An arginine stands midway along an exposed strand of our target, an acyl-CoA thioesterase from Nocardia, offering a positive charge to any binder that lies alongside. The structures and binding effects we follow here are all computed predictions, and none has been measured.

The target sequence: MHTYEIQLRRTDIDAQQHLNNVVFAQFLDKARADLLDRHESSGAPWRVVVAGQRLSYRQPLLFRTAPVTVTSIVERIGTTSFTLAHQVRDHENLYLSATSTLVAVGACGEPGHDTTAPRPLTGSEREYLMTLAAPRA

The starting design, a 68-residue minibinder: QDFELEIYVRFLVGIPPLIWSRFDRIITSEEFQRRVAEKQALLPERPEVPFVFRADGYELFTTVRRLN

Predicted complex (target, then binder):
């Protein structure tokens, strides 16, 4: 399981004293970037594109000084795609759950047009994703 | 009120695939959030409300769904 800690800022709060729904999406983006960056590929870019995302807003998050955690697991690994399951939570509360479906694309080596085709996940990418699969109790 | 936001991105021939940074920018934009809030307001009367959001040449097939 991947974990990423987020420190809340006063600017993250909406007029209703709750964390803005927009900020939840930003937390997921930061967690995904960290998750992908932890896989080191010598000279090979790990570029992924969006096929879909589902966000379930469970309850409001009030400002606090204690951090919240973004947890991420790999729910499914396909030939060219994989699914991440995310939670924004603390020990007691679940604030948001999400799934993201991502497709690996070929190396973007051509300037001007960043069009890339879906490609199979590499053995190294597949092994990394398998280490993040759902934990066994 | 608990709700779910489900988004699918159509892959179109000749259109660059939607990278995460651009996807996140679209879904966090004021316009997208305004459309979500508009559809969310319909949930007491409808269990789910679909719409298509178009930005930067992409089409996001979106559903706002009541969870309770």
């Amino acid at each position: 399981m991947h974990t990423y800690e987020i420190q809340l800022r006063r600017t993250d709060i909406d007029a209703q004293q709750h964390l803005n729904n927009v900020v939840f999406a930003q937390f997921l983006d930061k967690a995904r970037a960290d998750l992908l960056d932890r896989h080191e590929s010598s000279g090979a870019p790990w570029r992924v594109v969006v096929a879909g995302q589902r966000l379930s807003y469970r309850q409001p998050l009030l400002f606090r000084t204690a951090p919240v955690t973004v947890t991420s697991i790999v729910e499914r690994i396909g030939t060219t795609s994989f699914t991440l399951a995310h939670q924004v939570r603390d020990h007691e509360n679940l604030y948001l759950s999400a799934t993201s479906t991502l497709v690996a694309v070929g190396a973007c080596g051509e300037p001007g047009h960043d069009t890339t085709a879906p490609r199979p996940l590499t053995g190294s990418e597949r092994e990394y994703l398998m280490t993040l699969a759902a934990p066994r109790a | 009120q608990d709700f779910e936001l489900e988004i699918y991105v159509r892959f179109l021939v000749g259109i660059p695939p939607l990278i995460w940074s651009r996807f996140d920018r679209i879904i966090t934009s004021e316009e997208f959030q305004r459309r979500v809030a508009e559809k969310q307001a319909l949930l007491p009367e409808r269990p789910e409300v679909p719409f298509v959001f178009r930005a930067d040449g992409y089409e996001l097939f979106t559903t706002v769904r009541r969870l309770n």

That arginine is the target's Arg54. In the starting model, the binder's first strand pairs with the target's backbone from Ala51 to Tyr57, and binder Glu4 and Glu6 form salt bridges with the arginine. The binder's first helix lies across target Val50, Asp29 and Val22. Each variant changes the best binder so far, which we call the incumbent.

## Variant 1: position 23

We change phenylalanine 23 to tyrosine, and the predicted effect on binding is strongly unfavorable. The phenylalanine rests against target Val50 and Gln53, whereas the variant cannot be placed reliably. The added hydroxyl may lack room or a hydrogen-bonding partner.

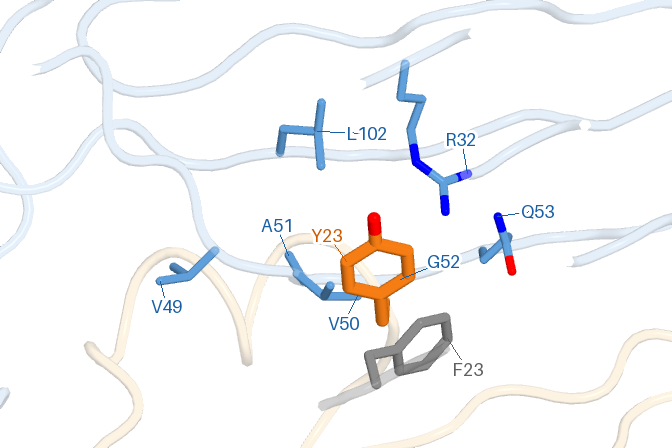
Phenylalanine 23 to tyrosine, overlaid on the earlier pose near target Val50 and Gln53, with the old side chain gray, the new one orange and target residues blue. In every panel, a dashed line is a polar contact in that particular model; the discussion ignores those that don't recur across predictions.

## Variant 2: positions 4 and 9

Introduced together, glutamate 4 to lysine and valine 9 to isoleucine produce a large predicted loss in binding. Binder Glu4 pairs with target Arg54 and hydrogen-bonds to target Ser56, while binder Val9 bonds through its backbone to target Ala51. The variant has no dependable docked structure. Repulsion between lysine and arginine is plausible, but we cannot separate the changes.

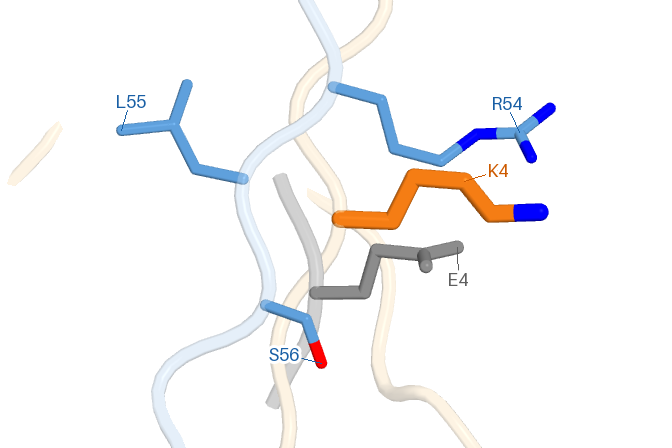
Glutamate 4 to lysine, beside target Arg54, Leu55 and Ser56.

## Variant 3: position 7

With isoleucine 7 changed to glutamate, the modelled complex seems far more loosely bound. The isoleucine makes a backbone hydrogen bond with target Gln53, which glutamate could also make, yet the binder's placement becomes uncertain. Perhaps the strand needs a nonpolar, beta-branched residue here.

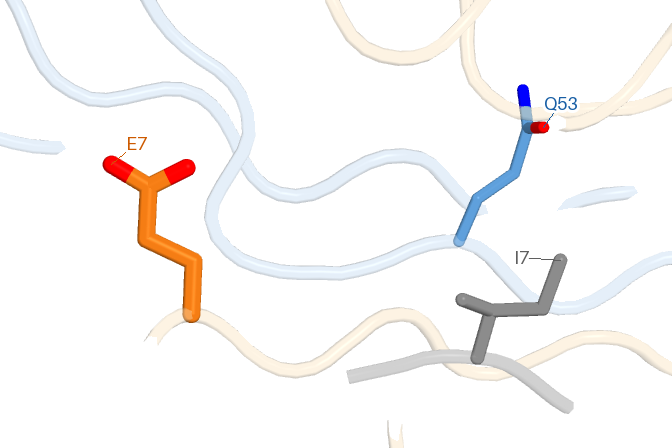
Isoleucine 7 to glutamate, overlaid on the earlier pose beside target Gln53.

## Variant 4: position 20

Tryptophan 20 to tyrosine is predicted to be very unfavorable for binding. The tryptophan spreads across the target's Arg32, Val48, Val50, Gln53, Ser100 and Leu102. A smaller ring may cover this patch poorly, though we have no trustworthy complex in which to check.

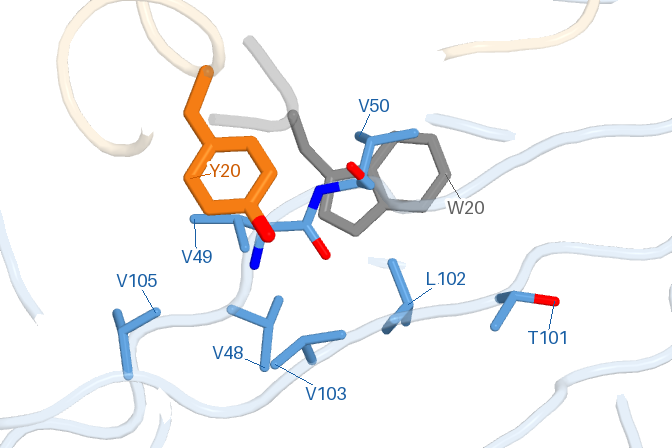
Tryptophan 20 to tyrosine, overlaid on the earlier pose near target Val48, Val50 and Leu102.

## Variant 5: position 4

Glutamate 4 to tryptophan produces a steep loss in computed binding. The carboxylate that engages target Arg54 and Ser56 is gone, and no clear binding arrangement emerges. Together with the lysine variant, this suggests that the acid matters.

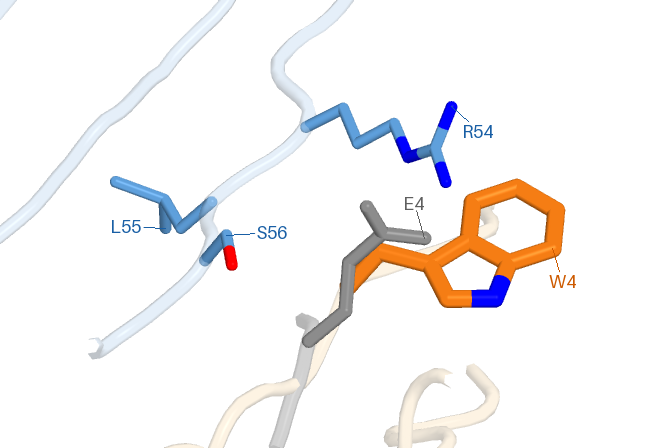
Glutamate 4 to tryptophan, beside target Arg54 and Ser56.

## Variant 6: position 2

With aspartate 2 changed to asparagine, the modelled complex seems much more tightly bound, and this becomes the incumbent. The aspartate lies against target Arg58, while the asparagine only grazes target Tyr57, Arg58 and Gln59.

Elsewhere, binder Phe3 gains contact with target Asn21, and binder Pro17 trades target Val49 for Asp114. Binder Leu18 loses its backbone bond to target Val50, and binder Trp20 leaves target Arg32. These shifts do not readily explain so large a gain.

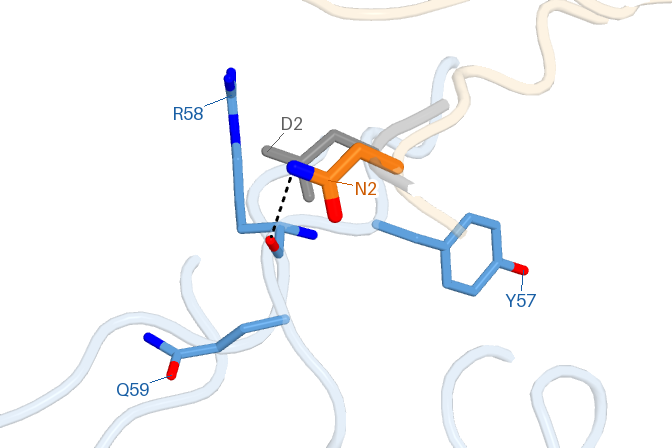
Aspartate 2 to asparagine, near target Tyr57, Arg58 and Gln59.

## Variant 7: positions 24 and 28

We combine aspartate 24 to glutamate with threonine 28 to arginine, and the predicted effect is strongly unfavorable. Binder Asp24 sits against the like charge of target Asp29 but forms a salt bridge with target Arg32, and binder Thr28 touches target Val22. Both replacements meet target Gln26 instead, and binder Pro17 loses target Asp114. Giving up the old contacts may be the cost, with either change responsible.

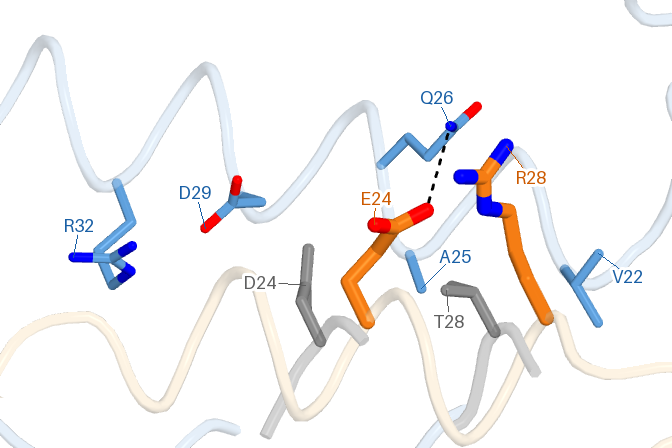
Aspartate 24 to glutamate and threonine 28 to arginine, near target Val22, Gln26, Asp29 and Arg32.

## Variant 8: position 18

Introduced into the incumbent, leucine 18 to isoleucine produces a large predicted loss in binding. The leucine has no steady target partner in this design, and the variant's position is unresolved, so contacts offer no explanation.

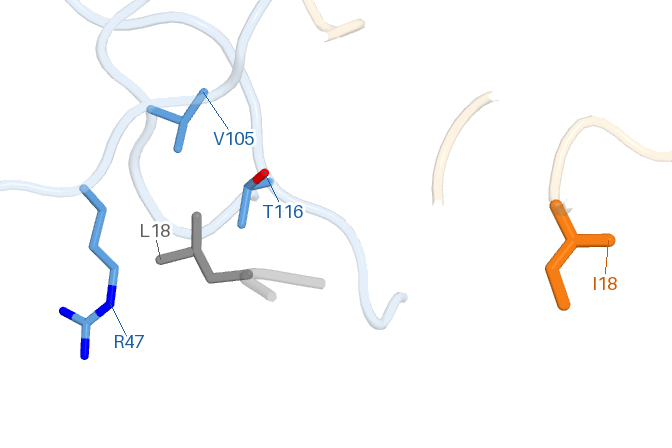
Leucine 18 to isoleucine, overlaid on the earlier pose near target Arg47, Val105 and Thr116.

## Variant 9: position 20

With tryptophan 20 changed to proline, the computed complex seems far looser. The tryptophan now leans on target Arg47 and Val48, and the proline variant finds no convincing seat. This incumbent may depend on the large ring's surface.

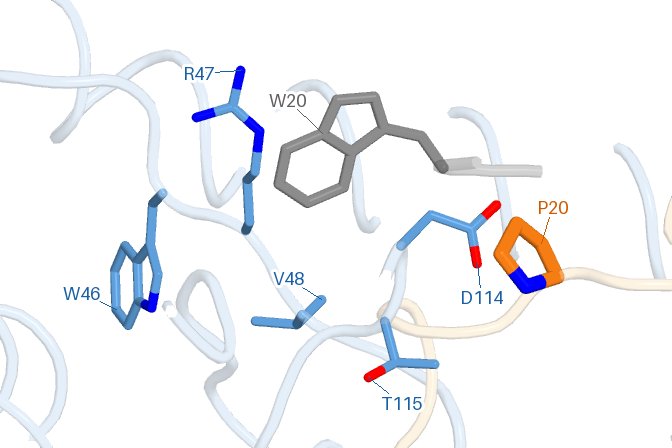
Tryptophan 20 to proline, overlaid on the earlier pose near target Arg47 and Val48.

## Variant 10: position 33

Glutamine 33 to asparagine is computed to be highly unfavorable for binding. The glutamine reaches from the binder's second helix to target Val22. Asparagine, one carbon shorter, may fall short, although the variant's model is too uncertain to show this.

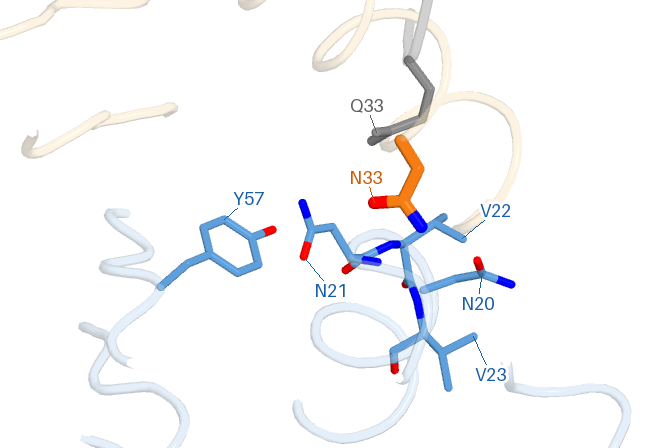
Glutamine 33 to asparagine, overlaid on the earlier pose near target Asn21 and Val22.

## Variant 11: position 6

Glutamate 6 to isoleucine produces essentially no net change in predicted binding, so the incumbent stays. Isoleucine still lies against target Arg54 but gives up the salt bridge. Meanwhile, binder Ile15 meets target Thr116, and binder Leu67 meets target Arg58. Either these contacts compensate, or this salt bridge contributes little.

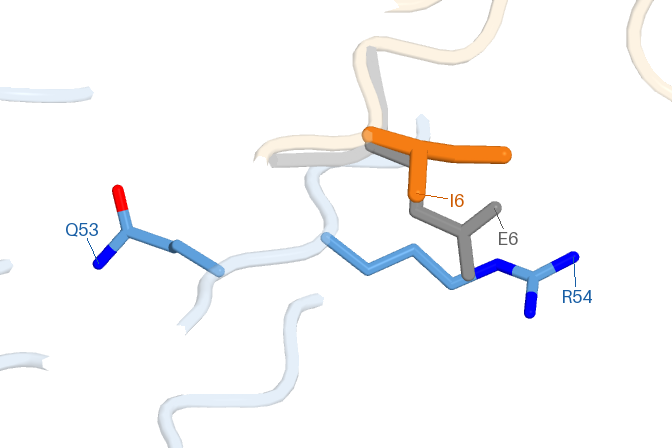
Glutamate 6 to isoleucine, beside target Gln53 and Arg54.

## Variant 12: position 16

With proline 16 changed to threonine, the modelled complex seems more loosely bound. Both residues only brush the target around Asp114 and Thr116, but binder Phe11 loses contact with target Val49. Proline's rigidity may help shape this binder loop.

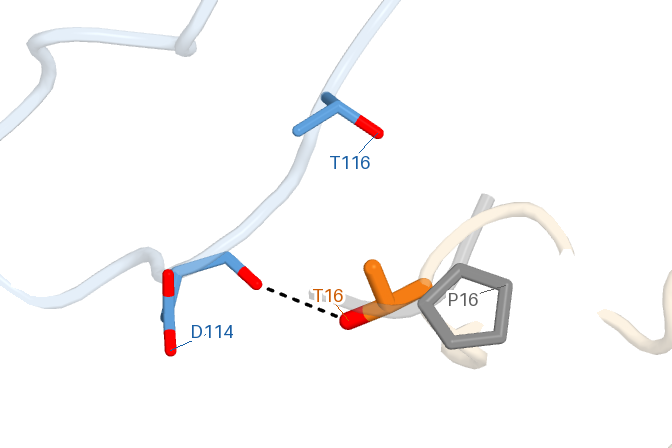
Proline 16 to threonine, near target Asp114 and Thr116.

## Variant 13: positions 20 and 24

We combine tryptophan 20 to proline with aspartate 24 to leucine, and the predicted effect is strongly favorable, so both carry forward. The proline nestles against target Val48 and Val50, where the tryptophan meets Arg47 and Val48. The leucine gives up the salt bridge to target Arg32 and lies along target Ala25, Gln26 and Asp29. Binder Asn2 also settles against target Arg58, while binder Phe3 leaves target Asn21.

Remember that proline alone fares badly in the same incumbent. Adding leucine reverses that, plausibly by replacing repulsion from target Asp29 with nonpolar contact. Without a leucine-only variant, we cannot say whether the proline helps.

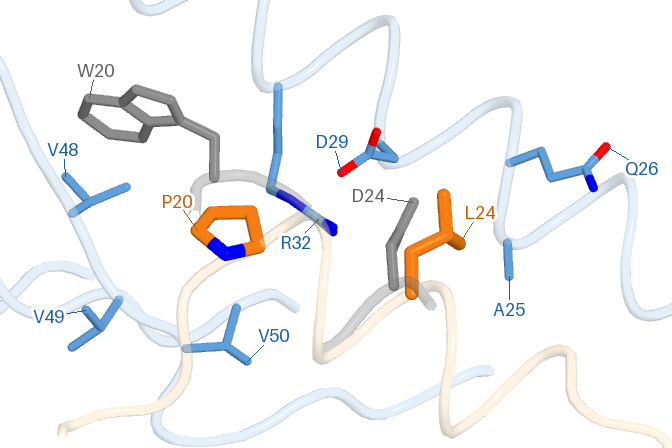
Tryptophan 20 to proline and aspartate 24 to leucine, near target Ala25, Asp29, Val48 and Val50.

## Variant 14: positions 20 and 24

Introduced together, proline 20 to phenylalanine and leucine 24 to histidine produce a large predicted loss in binding. Phenylalanine keeps target Val50, loses Val48 and reaches the target's Asp29, Arg32 and Leu102. Histidine keeps the leucine's neighbors. Bulk at one position or polarity at the other could be responsible, but touching more of the target is evidently not enough.

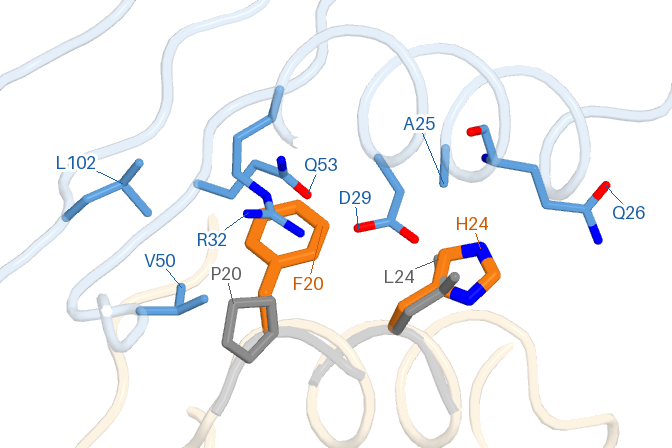
Proline 20 to phenylalanine and leucine 24 to histidine, near target Asp29, Arg32, Val50 and Leu102.

## Variant 15: position 11

With phenylalanine 11 changed to proline, the modelled complex seems more tightly bound, and we have a new incumbent. The phenylalanine only skims target Val49 and Val50, and the proline makes no lasting target contact. Binder Pro20, however, gains contact with target Arg32. The benefit may be indirect, through a stiffer backbone leading into the binder's loop.

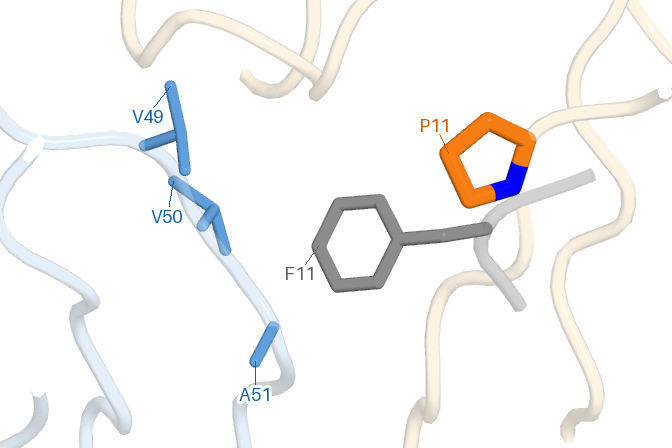
Phenylalanine 11 to proline, near target Val49, Val50 and Ala51.

## Variant 16: position 18

Leucine 18 to isoleucine is now predicted to be neutral for binding, and it is not kept. In this incumbent the leucine again has its backbone bond to target Val50. Isoleucine preserves it and adds packing against that valine. Compare variant 8: the same change can behave very differently in another background.

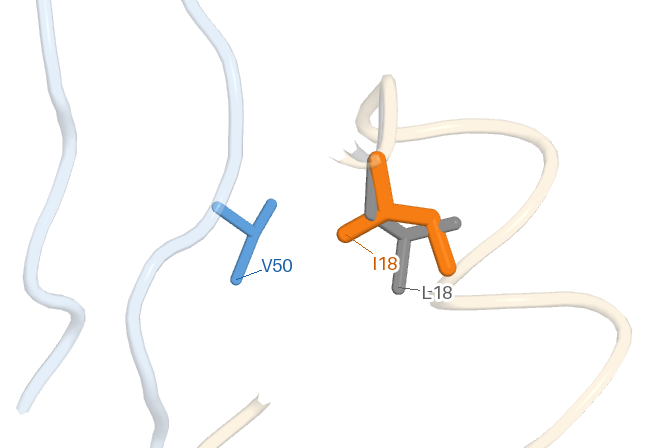
Leucine 18 to isoleucine, beside target Val50.

## Variant 17: position 18

Leucine 18 to valine produces no appreciable change in computed binding, so leucine stays. Valine also keeps the backbone bond and rests against target Val50, suggesting that the backbone now matters more than the choice among these aliphatic side chains.

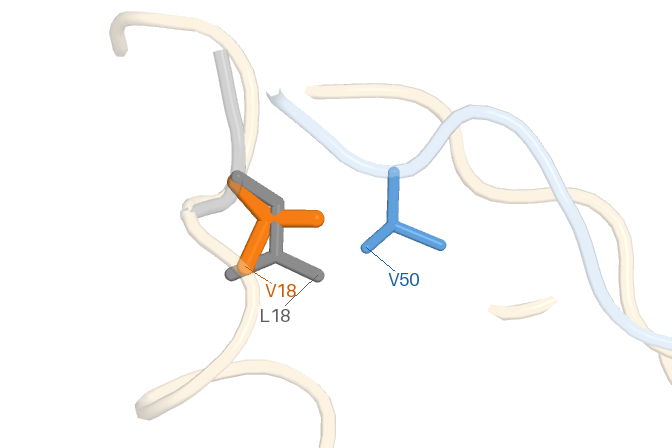
Leucine 18 to valine, beside target Val50.

## Variant 18: position 23

With phenylalanine 23 changed to isoleucine, the predicted complex seems much more loosely bound. Isoleucine retains target Val50 but no longer reaches target Gln53. Given the tyrosine result, this spot appears to need a ring's reach without a polar tip.

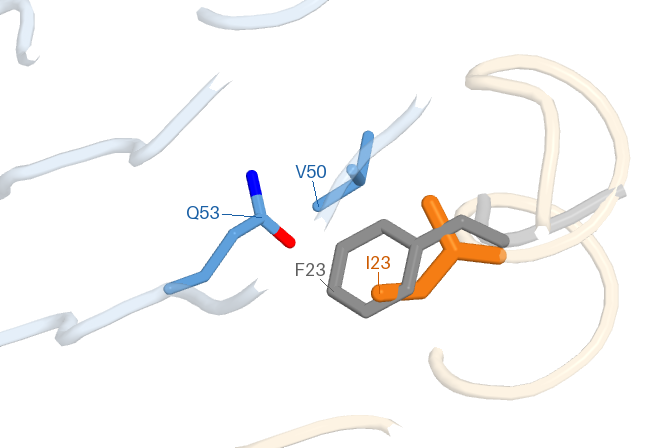
Phenylalanine 23 to isoleucine, near target Val50 and Gln53.

## Variant 19: positions 5 and 28

We combine leucine 5 to valine with threonine 28 to isoleucine, and the predicted effect is neutral, so neither is kept. Valine preserves the backbone bond to target Leu55, and isoleucine the contact with target Val22. Binder Asn2 swaps a hydrogen bond to the backbone of target Arg58 for backbone pairing with target Tyr57.

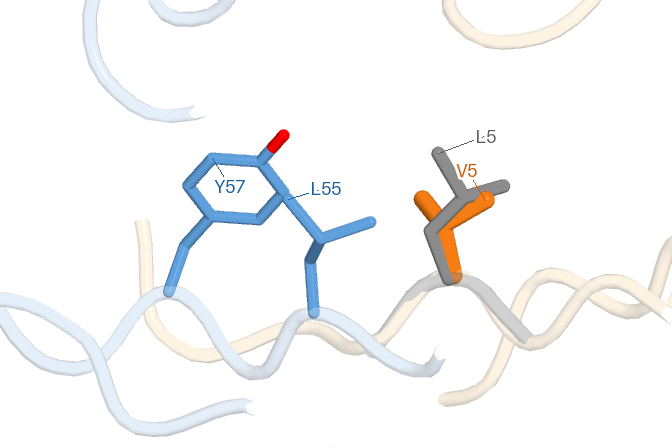
Leucine 5 to valine, near target Leu55 and Tyr57.

## What this target wants

The best design overall is variant 15, predicted to bind far better than the start. It carries aspartate 2 to asparagine, phenylalanine 11 to proline, tryptophan 20 to proline and aspartate 24 to leucine.

Its sequence: QNFELEIYVRPLVGIPPLIPSRFLRIITSEEFQRRVAEKQALLPERPEVPFVFRADGYELFTTVRRLN

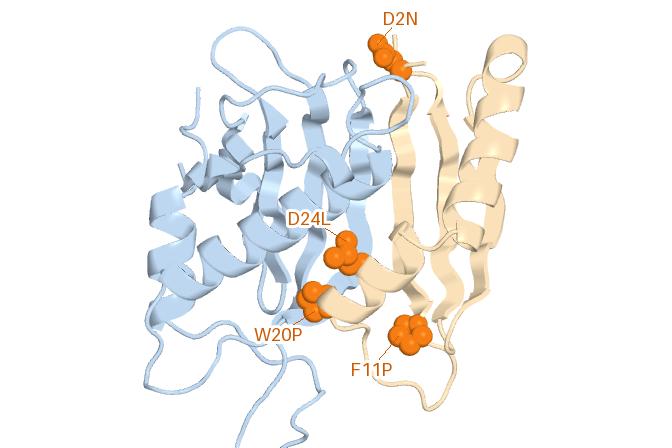
The whole final complex, with the target pale blue, the binder pale orange and side chains that differ from the start as orange spheres.

The predictions favor a binder that extends the target's sheet, pairing the backbones of its positions 3, 5, 7 and 9 with target Tyr57, Leu55, Gln53 and Ala51, and of position 18 with target Val50. They prefer asparagine over aspartate at 2, isoleucine over glutamate at 7, and glutamate at 4, facing target Arg54 and Ser56. Position 6 can do without its charge.

On the binder's helices, they favor phenylalanine at 23 against target Val50 and Gln53, nonpolar leucine at 24 beside target Asp29, and glutamine at 33 reaching target Val22. Proline is preferred at 11 and 16, probably for shape, while at 20 it fares well only alongside Leu24.

They argue against removing the acid at 4, replacing the plain ring at 23, shortening the side chain at 33, or combining long charged residues at 24 and 28. And as positions 18 and 20 show, each predicted preference needs checking again once the rest of the binder changes.